The target was the ATP-dependent Clp protease adaptor ClpS from a Bacteroidota bacterium.

Target sequence: MNEESGKKELSRQEKGNDDRGWSLILHNDDHHTFDFVIGSLMEVLDHSAEQAEQCAFIAHTKGKCLVKKGHRDALLHQQGELARKGLVVSMKS

Starting nanobody, numbered sequentially along the chain: QVQLQESGGGLVQAGGSLRLSCAASGSNLKFYAMGWYRQAPGKQREFVAISLVASAFYAGSVKGRFTISRDNAKNTVYLQMNSLEPEDTAVYYCNVEKGSDQYWGQGTQVTVSA

Structure prediction before any mutation:
């Protein structure tokens, strides 16, 4: 007598498995105004004014600031957008 | 286009107070960031304080002693300087930012005697 329940092998979570827990890091460059950096963070990362202002100041005073955590593919896109504005941004896991 | 005039500098004894003002005139008088920098003899210009839309930030050396404020209707930024020390002696420059542009005043001298 055969059991009719075929269990598929555990489905792989291909999407998102390695993509979580990434961090986008803004680096100070001393070339851009606070207004430009804050505007860029609000536009690209959806920061509130308070969040963008704090991040810009931390980058200015500490040399870098973690500006967003999230999904790898989304952060890569946002990194590209910020880089096209002339900002120095990196990613780490 | 944009001109800035600082005022309120002068000579004061240590422990004293001064209030600097910076009035903007010209065209396109909406600014996101208005702030103060200073330059002591033989030193690089350094950040003092900035007033943003939601926040204000200060250099560590002046935090708790200096207060920045602004009156957007007058396009004027103020720096209240309390508990002044001889190390605060410098030319104080007003700075405003609009997009990628910066505008600077001519500076006002602050001298703090021991």
């Amino acid at each position: 007598m055969n059991e009719e329940s075929g269990k598929k092998e555990l489905s792989r979570q291909e999407k998102g498995n390695d993509d979580r827990g990434w961090s986008l890091i803004l680096h100070n460059d001393d070339h851009h105004t606070f207004d430009f950096v804050i505007g860029s963070l609000m536009e690209v990362l959806d920061h509130s004014a308070e969040q963008a202002e704090q991040c810009a100041f931390i980058a200015h005073t500490k040399g870098k600031c973690l500006v967003k955590k999230g999904h790898r593919d989304a952060l890569l896109h946002q990194q590209g957008e910020l880089a096209r504005k002339g900002l120095v941004v990196s990613m780490k896991s | 286009q944009v001109q800035l005039q600082e005022s309120g500098g002068g000579l004061v004894q240590a422990g004293g107070s001064l209030r600097l003002s910076c009035a903007a005139s010209g065209s396109n008088l909406k600014f996101y960031a208005m702030g103060w920098y200073r330059q002591a003899p033989g030193k690089q210009r350094e950040f003092v304080a900035i007033s943003l839309v939601a926040s204000a930030f200060y250099a560590g050396s002046v935090k708790g002693r200096f207060t920045i404020s602004r009156d957007n209707a007058k396009n004027t930024v103020y720096l209240q300087m309390n508990s002044l020390e001889p190390e605060d002696t410098a030319v104080y420059y007003c700075n405003v930012e609009k997009g990628s542009d910066q505008y600077w005043g001519q500076g006002t001298q602050v001298t703090v005697s021991a």

All structures and effects on binding were computed rather than measured, and reflect how a structure prediction model judged each interface.

## Mutant 1

The binder first received A33→T/S100→P/D101→A. In CDR1, A33 had no steady contact, while in CDR3, S100 grazed target T33 and F36, and D101 grazed target T33. The mutant was superior by the score and became the parent sequence.

Binder T33 formed a hydrogen bond to target D35, and binder G99 gained a backbone-to-backbone bond with target F36, although binder Y32 lost its hold on target D35, I38 and E53. The new bonds or a proline-stiffened loop may have helped, but the three changes could not be separated.

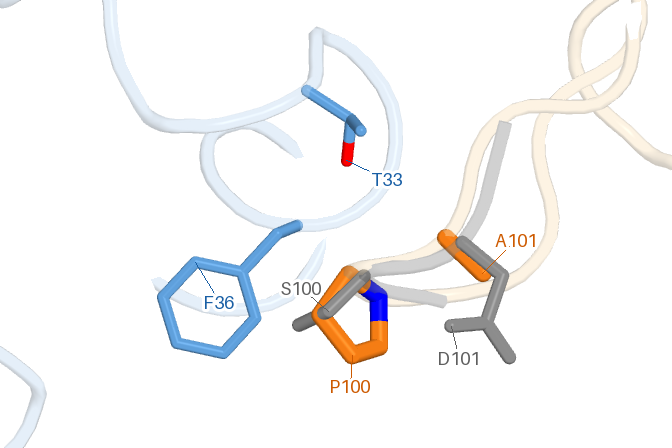
S100→P/D101→A near target T33 and F36, with old side chains gray, new ones orange and target residues blue. Throughout, dashed lines are the polar contacts of just the one model drawn; the text goes by what most predictions agree on, which may be fewer bonds.

## Mutant 2

E97→Y replaced a CDR3 glutamate that lay against target T33 and F34 and hydrogen-bonded to the backbone of target F34 and D35. By the model, this mutant was far less likely to bind, and it was dropped. No reliable complex was predicted. A carboxylate suits the exposed amides at the start of a helix, a role tyrosine probably could not fill.

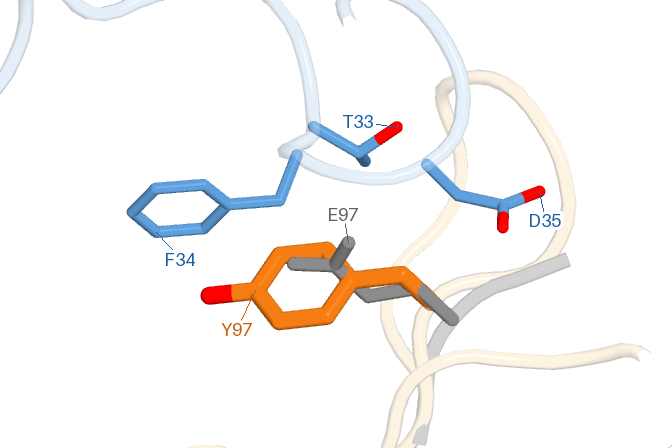
E97→Y overlaid on the parent's pose, with target T33, F34 and D35.

## Mutant 3

Before Y32→F/G99→P, binder Y32 only brushed target D35, whereas the backbone of binder G99 bonded to target T33, D35 and F36. The pair proved far inferior by the score and was not kept. The binder could not be placed with confidence. Proline lacks an amide hydrogen and may have disrupted those bonds, though the lost tyrosine hydroxyl could also have mattered.

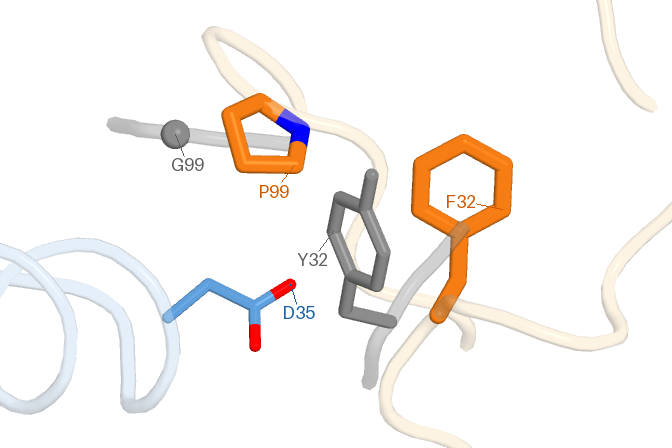
Y32→F/G99→P beside target D35.

## Mutant 4

Y32→A/L52→M/A56→T altered CDR1 and CDR2. Binder Y32 had grazed target D35, L52 had rested on target I38 and E53, and binder A56 had no stable partner. The model rated the mutant more likely to bind, making it the parent sequence.

M52 kept the leucine's contacts and also reached target F34, while binder S55 now packed against target E53. Neither A32 nor T56 steadily engaged the target, so the longer hydrophobic side chain at 52 was a plausible, though not isolated, cause.

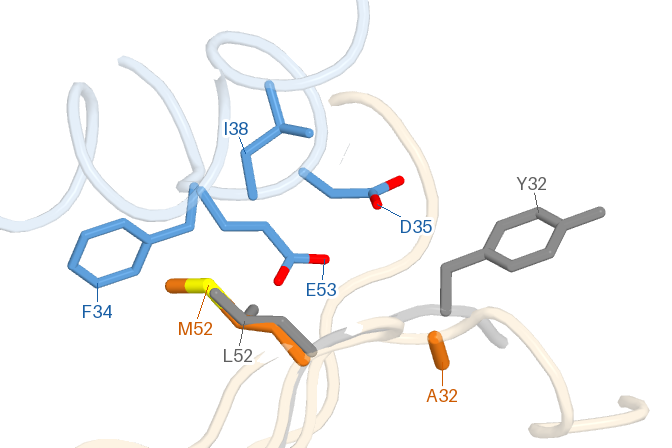
Y32→A/L52→M with target F34, D35, I38 and E53.

## Mutant 5

F57→L removed a CDR2 ring that sat against target Q54 and the target's own F57. The result was far inferior by the score, and the parent sequence stood. No dependable pose emerged. Leucine is also hydrophobic, which suggested that this helical patch needed the size or flat face of an aromatic ring.

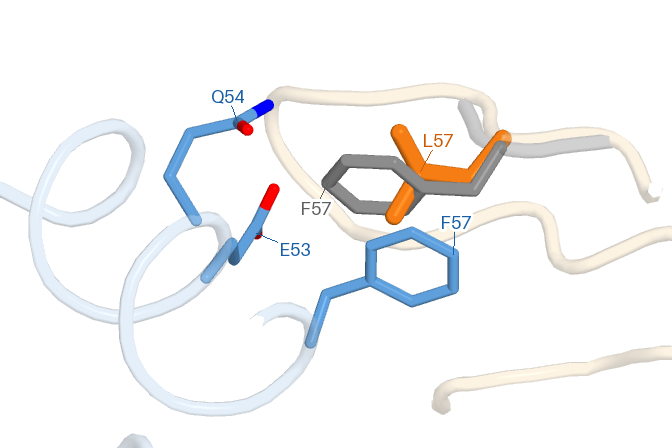
Binder F57→L facing target E53, Q54 and F57.

## Mutant 6

In N28→D/K98→P/Q102→S, binder N28 had no persistent contact, K98 had lightly touched target D35, and binder Q102 had leaned on target T33. Binding became far less likely, by the model, and the changes were discarded.

D28 and P98 made no steady contact, and S102 only skimmed target T33. Binder T33 and I50 gained packing on target F34 and F57, respectively, but binder M52 lost target I38, and binder E97 lost its packing on target F34 and its bond to target D35. Proline may have distorted the loop beside that glutamate.

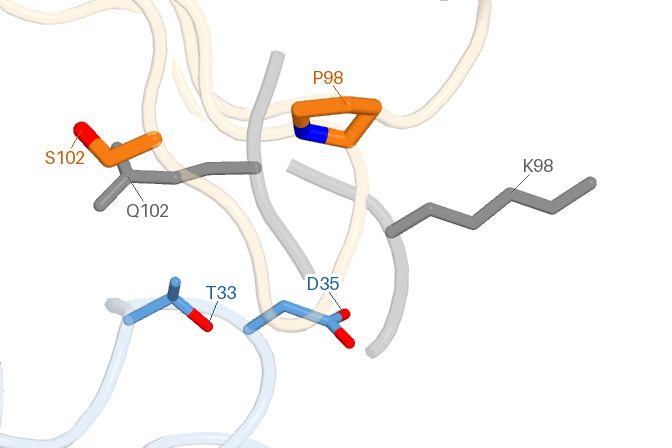
K98→P/Q102→S near target T33 and D35.

## Mutant 7

I50→V/G99→P changed a CDR2 isoleucine touching target F34 and the glycine whose backbone bonded to target T33 and D35. This mutant was inferior by the score and was set aside. V50 still met target F34, and both P99 and binder E97 packed against target D35, but the hydrogen bonds from position 99 disappeared. Their loss was the likelier cost, although proline was not tested alone.

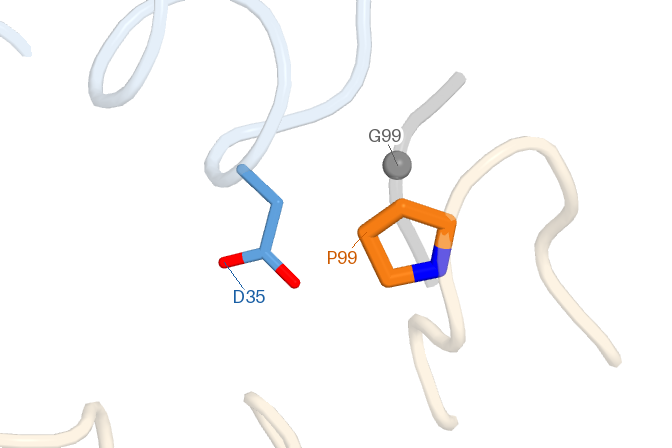
G99→P next to target D35.

## Mutant 8

F57→Y/E97→L/A101→F involved the binder's ring on target Q54 and F57, its glutamate bonded to target F34 and D35, and an alanine grazing target T33. The model judged the combination far less likely to bind, so it was rejected. It yielded no trustworthy complex. Leucine cannot accept the glutamate's hydrogen bonds, but either new aromatic residue might also have interfered.

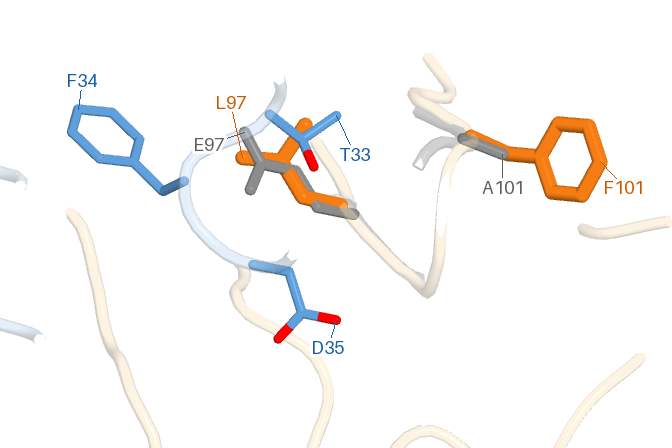
E97→L/A101→F overlaid on the parent's pose, with target T33, F34 and D35.

## Mutant 9

Next came M52→I/A54→I/A101→L. Binder M52 had covered target F34, I38 and E53; binder A54 had touched target A49 and E50, its backbone bonding to target E53; and binder A101 had brushed target T33. By the score the mutant was far inferior, leaving the parent sequence unchanged.

I52 lost target F34 and I54 lost target E50, while L101 remained peripheral. The β-branched isoleucines perhaps had too little reach at 52 and too much bulk at 54.

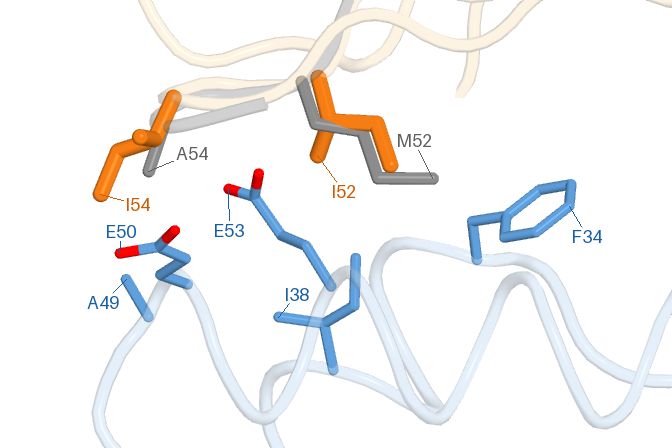
M52→I/A54→I with target F34, I38, A49, E50 and E53.

## Mutant 10

T33→Y/A54→R/G99→H enlarged three binder residues. The threonine had skimmed target F34, D35 and I38, the alanine had contacted target A49, E50 and E53, and the glycine had bonded to target T33 and D35. The mutant was much less likely to bind, by the model, and was abandoned.

Y33 packed against the threonine's neighbours, R54 added packing on target E53, and H99 contacted target T33 and D35. Framework Y37 and F47 reached target H60 and T61, but binder M52 lost target I38 and binder Q102 lost target T33. The added bulk may have shifted the binder into a poorer fit.

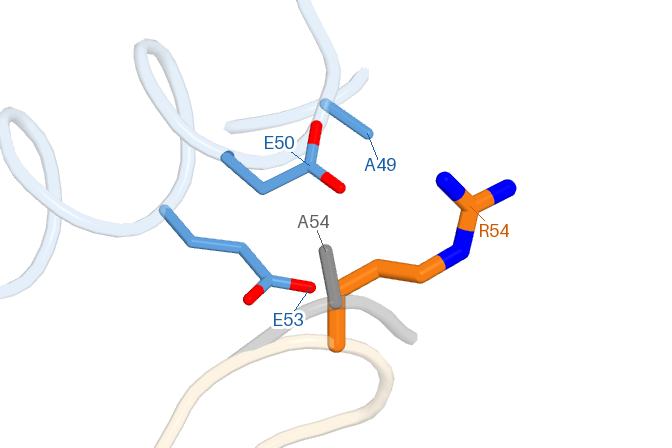
A54→R beside target A49, E50 and E53.

## Mutant 11

K98→N exchanged a CDR3 lysine in marginal contact with target D35. It was superior by the score and entered the parent sequence. N98 was equally marginal, but binder T33 gained packing on target F34 and a backbone bond to target D35. Binder E97 also packed against that aspartate, while binder G99 lost its bond to it. The benefit seemed indirect, possibly a resettling of the loop.

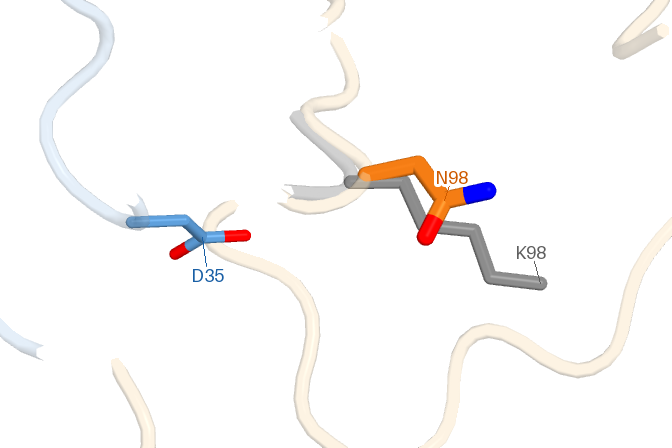
K98→N near target D35.

## Mutant 12

M52→V/A54→K replaced the methionine spanning target F34, I38 and E53 and the alanine adjoining target E50 and E53. The model found binding far less likely, and neither change was retained. The binder's position was left uncertain. Valine may have been too short, and lysine too large despite the acidic residues nearby.

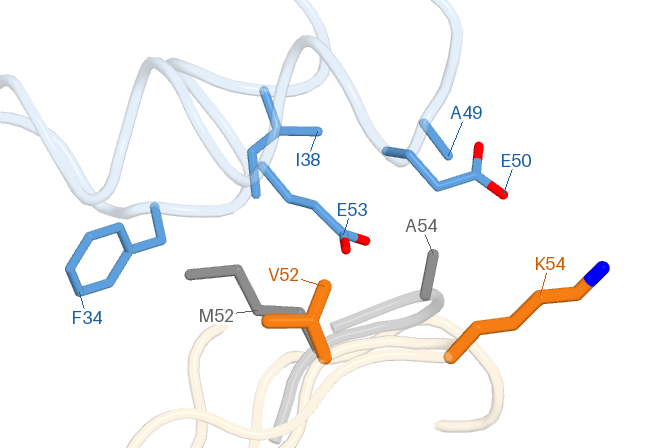
M52→V/A54→K overlaid on the parent's pose, with target F34, I38, A49, E50 and E53.

## Mutant 13

In A54→I/E97→V/P100→Y, the alanine had contacted target E50 and E53, the glutamate had engaged target T33, F34 and D35, and the proline had grazed target T33 and F36. The mutant emerged far inferior by the score and went no further. Without a credible pose the cause was unclear, although losing the glutamate's hydrogen bonds would fit mutants 2 and 8.

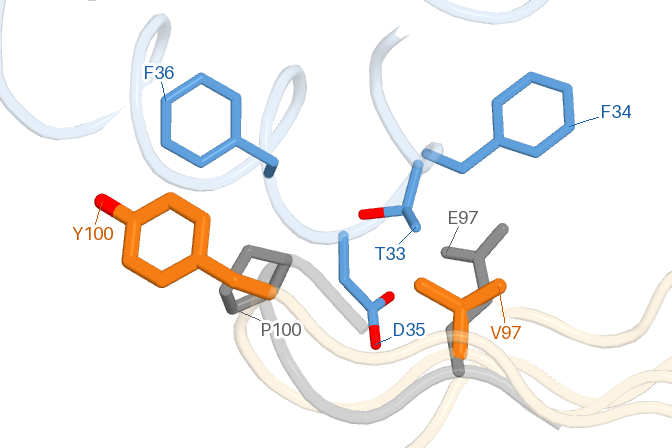
E97→V/P100→Y overlaid on the parent's pose, with target T33, F34, D35 and F36.

## Mutant 14

G99→D added a side chain where the binder's backbone had bonded to target T33. By the model, it was about as likely to bind as the parent sequence, which was kept. D99 hydrogen-bonded to target T33 and lay against target F36, while binder Q102 lost its packing on target T33. These effects may have cancelled, and glycine itself appeared dispensable.

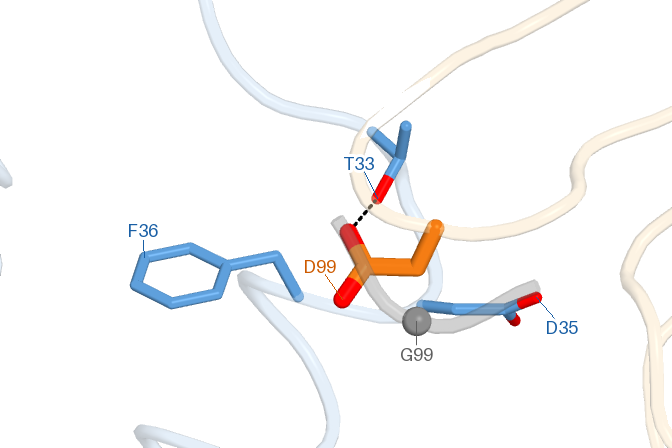
G99→D with target T33, D35 and F36.

## Mutant 15

M52→L/Q102→S changed the methionine on target F34, I38 and E53 and the glutamine on target T33. The score marked the pair as inferior, and it was not adopted.

L52 no longer reached target F34, and S102 scarcely met target T33. Binder F57 gained target E53 and binder G99 regained its bond to target D35, but the contacts acquired in mutant 11 vanished. The result again suggested that reaching target F34 mattered, although serine may have shared the cost.

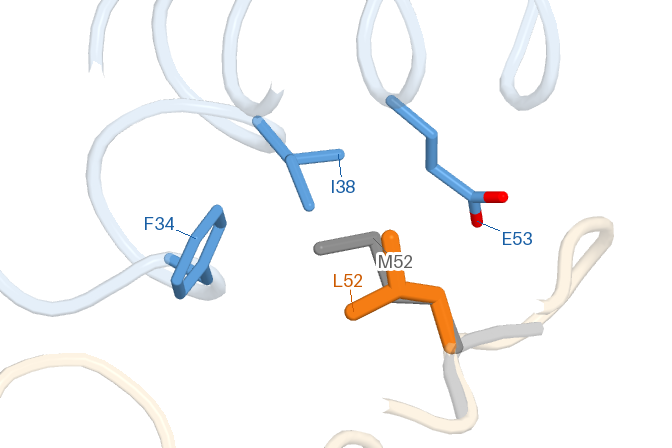
M52→L beside target F34, I38 and E53.

## Mutant 16

M52→H/V53→Q altered the same methionine and the adjacent valine, whose backbone bonded to target E53. This mutant was far less likely to bind, by the model, so the parent sequence remained. No convincing arrangement was found. Polar histidine probably suited hydrophobic target F34 and I38 poorly, but an effect of the glutamine could not be excluded.

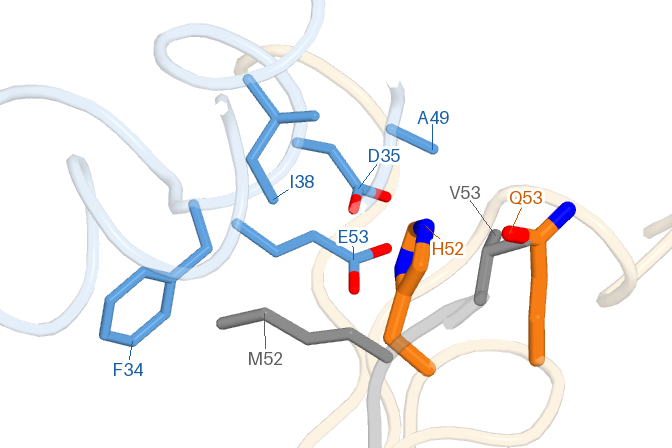
M52→H/V53→Q overlaid on the parent's pose, with target F34, D35, I38, A49 and E53.

## Mutant 17

M52→F/A101→D exchanged the methionine lying across target F34, I38 and E53 and the alanine brushing target T33. Superior by the score, the mutant became the parent sequence.

F52 preserved the methionine's contacts, and D101 stayed peripheral. Binder I50 reached target F57 and binder G99 bonded again to target D35, while binder T33 lost its packing on target F34 and its backbone bond to target D35. A rigid ring may have filled the hydrophobic patch better, though the restored aspartate could have contributed.

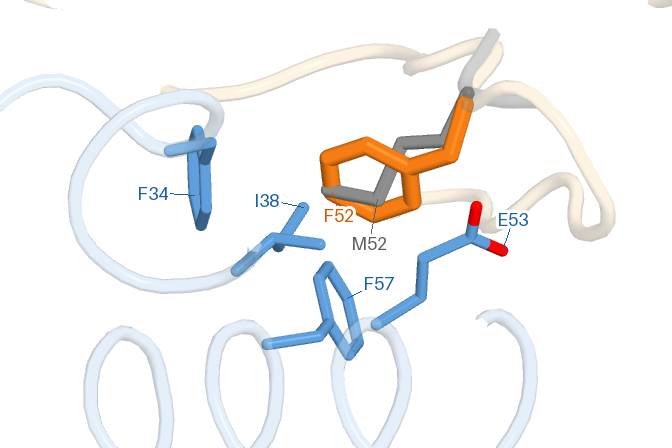
M52→F with target F34, I38, E53 and F57.

## Mutant 18

T33→F/F57→M replaced the binder threonine hydrogen-bonded to target D35 and the binder ring resting on target Q54 and F57. The model considered it far less likely to bind, and it was not carried forward. No secure pose was obtained. Losing the ring at 57 echoed mutant 5, and adding bulk at 33 echoed mutant 10, so either could have been responsible.

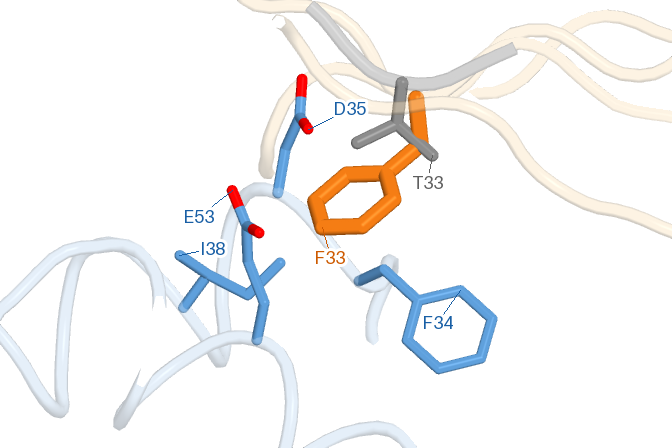
Binder T33→F overlaid on the parent's pose, with target F34, D35, I38 and E53.

## The resulting design

Mutant 17 was the best design overall, far superior to the start by the score and with a confidently predicted interface. It carried Y32→A/A33→T/L52→F/A56→T/K98→N/S100→P, position 101 having returned to aspartate.

Final sequence: QVQLQESGGGLVQAGGSLRLSCAASGSNLKFATMGWYRQAPGKQREFVAISFVASTFYAGSVKGRFTISRDNAKNTVYLQMNSLEPEDTAVYYCNVENGPDQYWGQGTQVTVSA

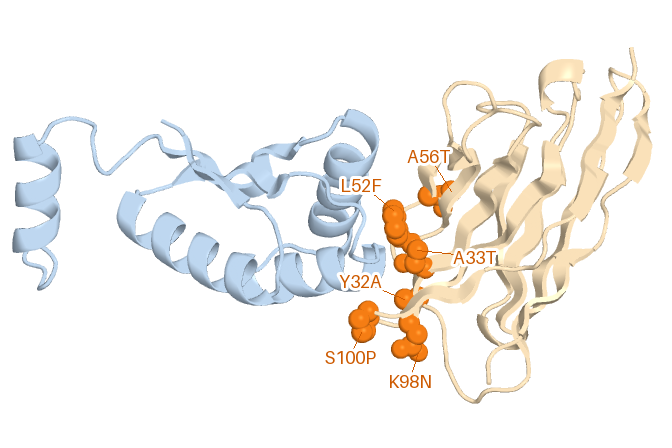
The final complex, with the target pale blue, the binder pale orange and side chains that differ from the start as orange spheres.

## What the predictions favored

The predictions favored hydrophobic cover over two target helices. At binder position 52, phenylalanine or methionine reached target F34 as well as I38, whereas designs with leucine, isoleucine, valine or histidine fared worse, always alongside other changes. Phenylalanine was preferred at binder position 57, against target Q54 and F57, with binder F47 and I50 completing the patch.

Hydrogen bonds flanked this core. Binder E97 bonded to the backbone of target F34 and D35, and every mutant lacking it was far inferior by the score, even though it sat near the like charge of that aspartate. The backbone of binder V53, A54 and S55, together with the serine hydroxyl, held target E53. Binder T33 bonded to target D35, while binder G99 and Q102 engaged target T33. Asparagine was preferred to lysine at binder position 98, and aspartate was tolerated at 99.

The clearest changes to avoid were replacements of binder E97 or F57. On the weaker evidence of combined changes, the predictions also disfavored proline at 98 or 99, serine at 102, and bulky side chains at 33 or 54, where the small threonine and alanine served best.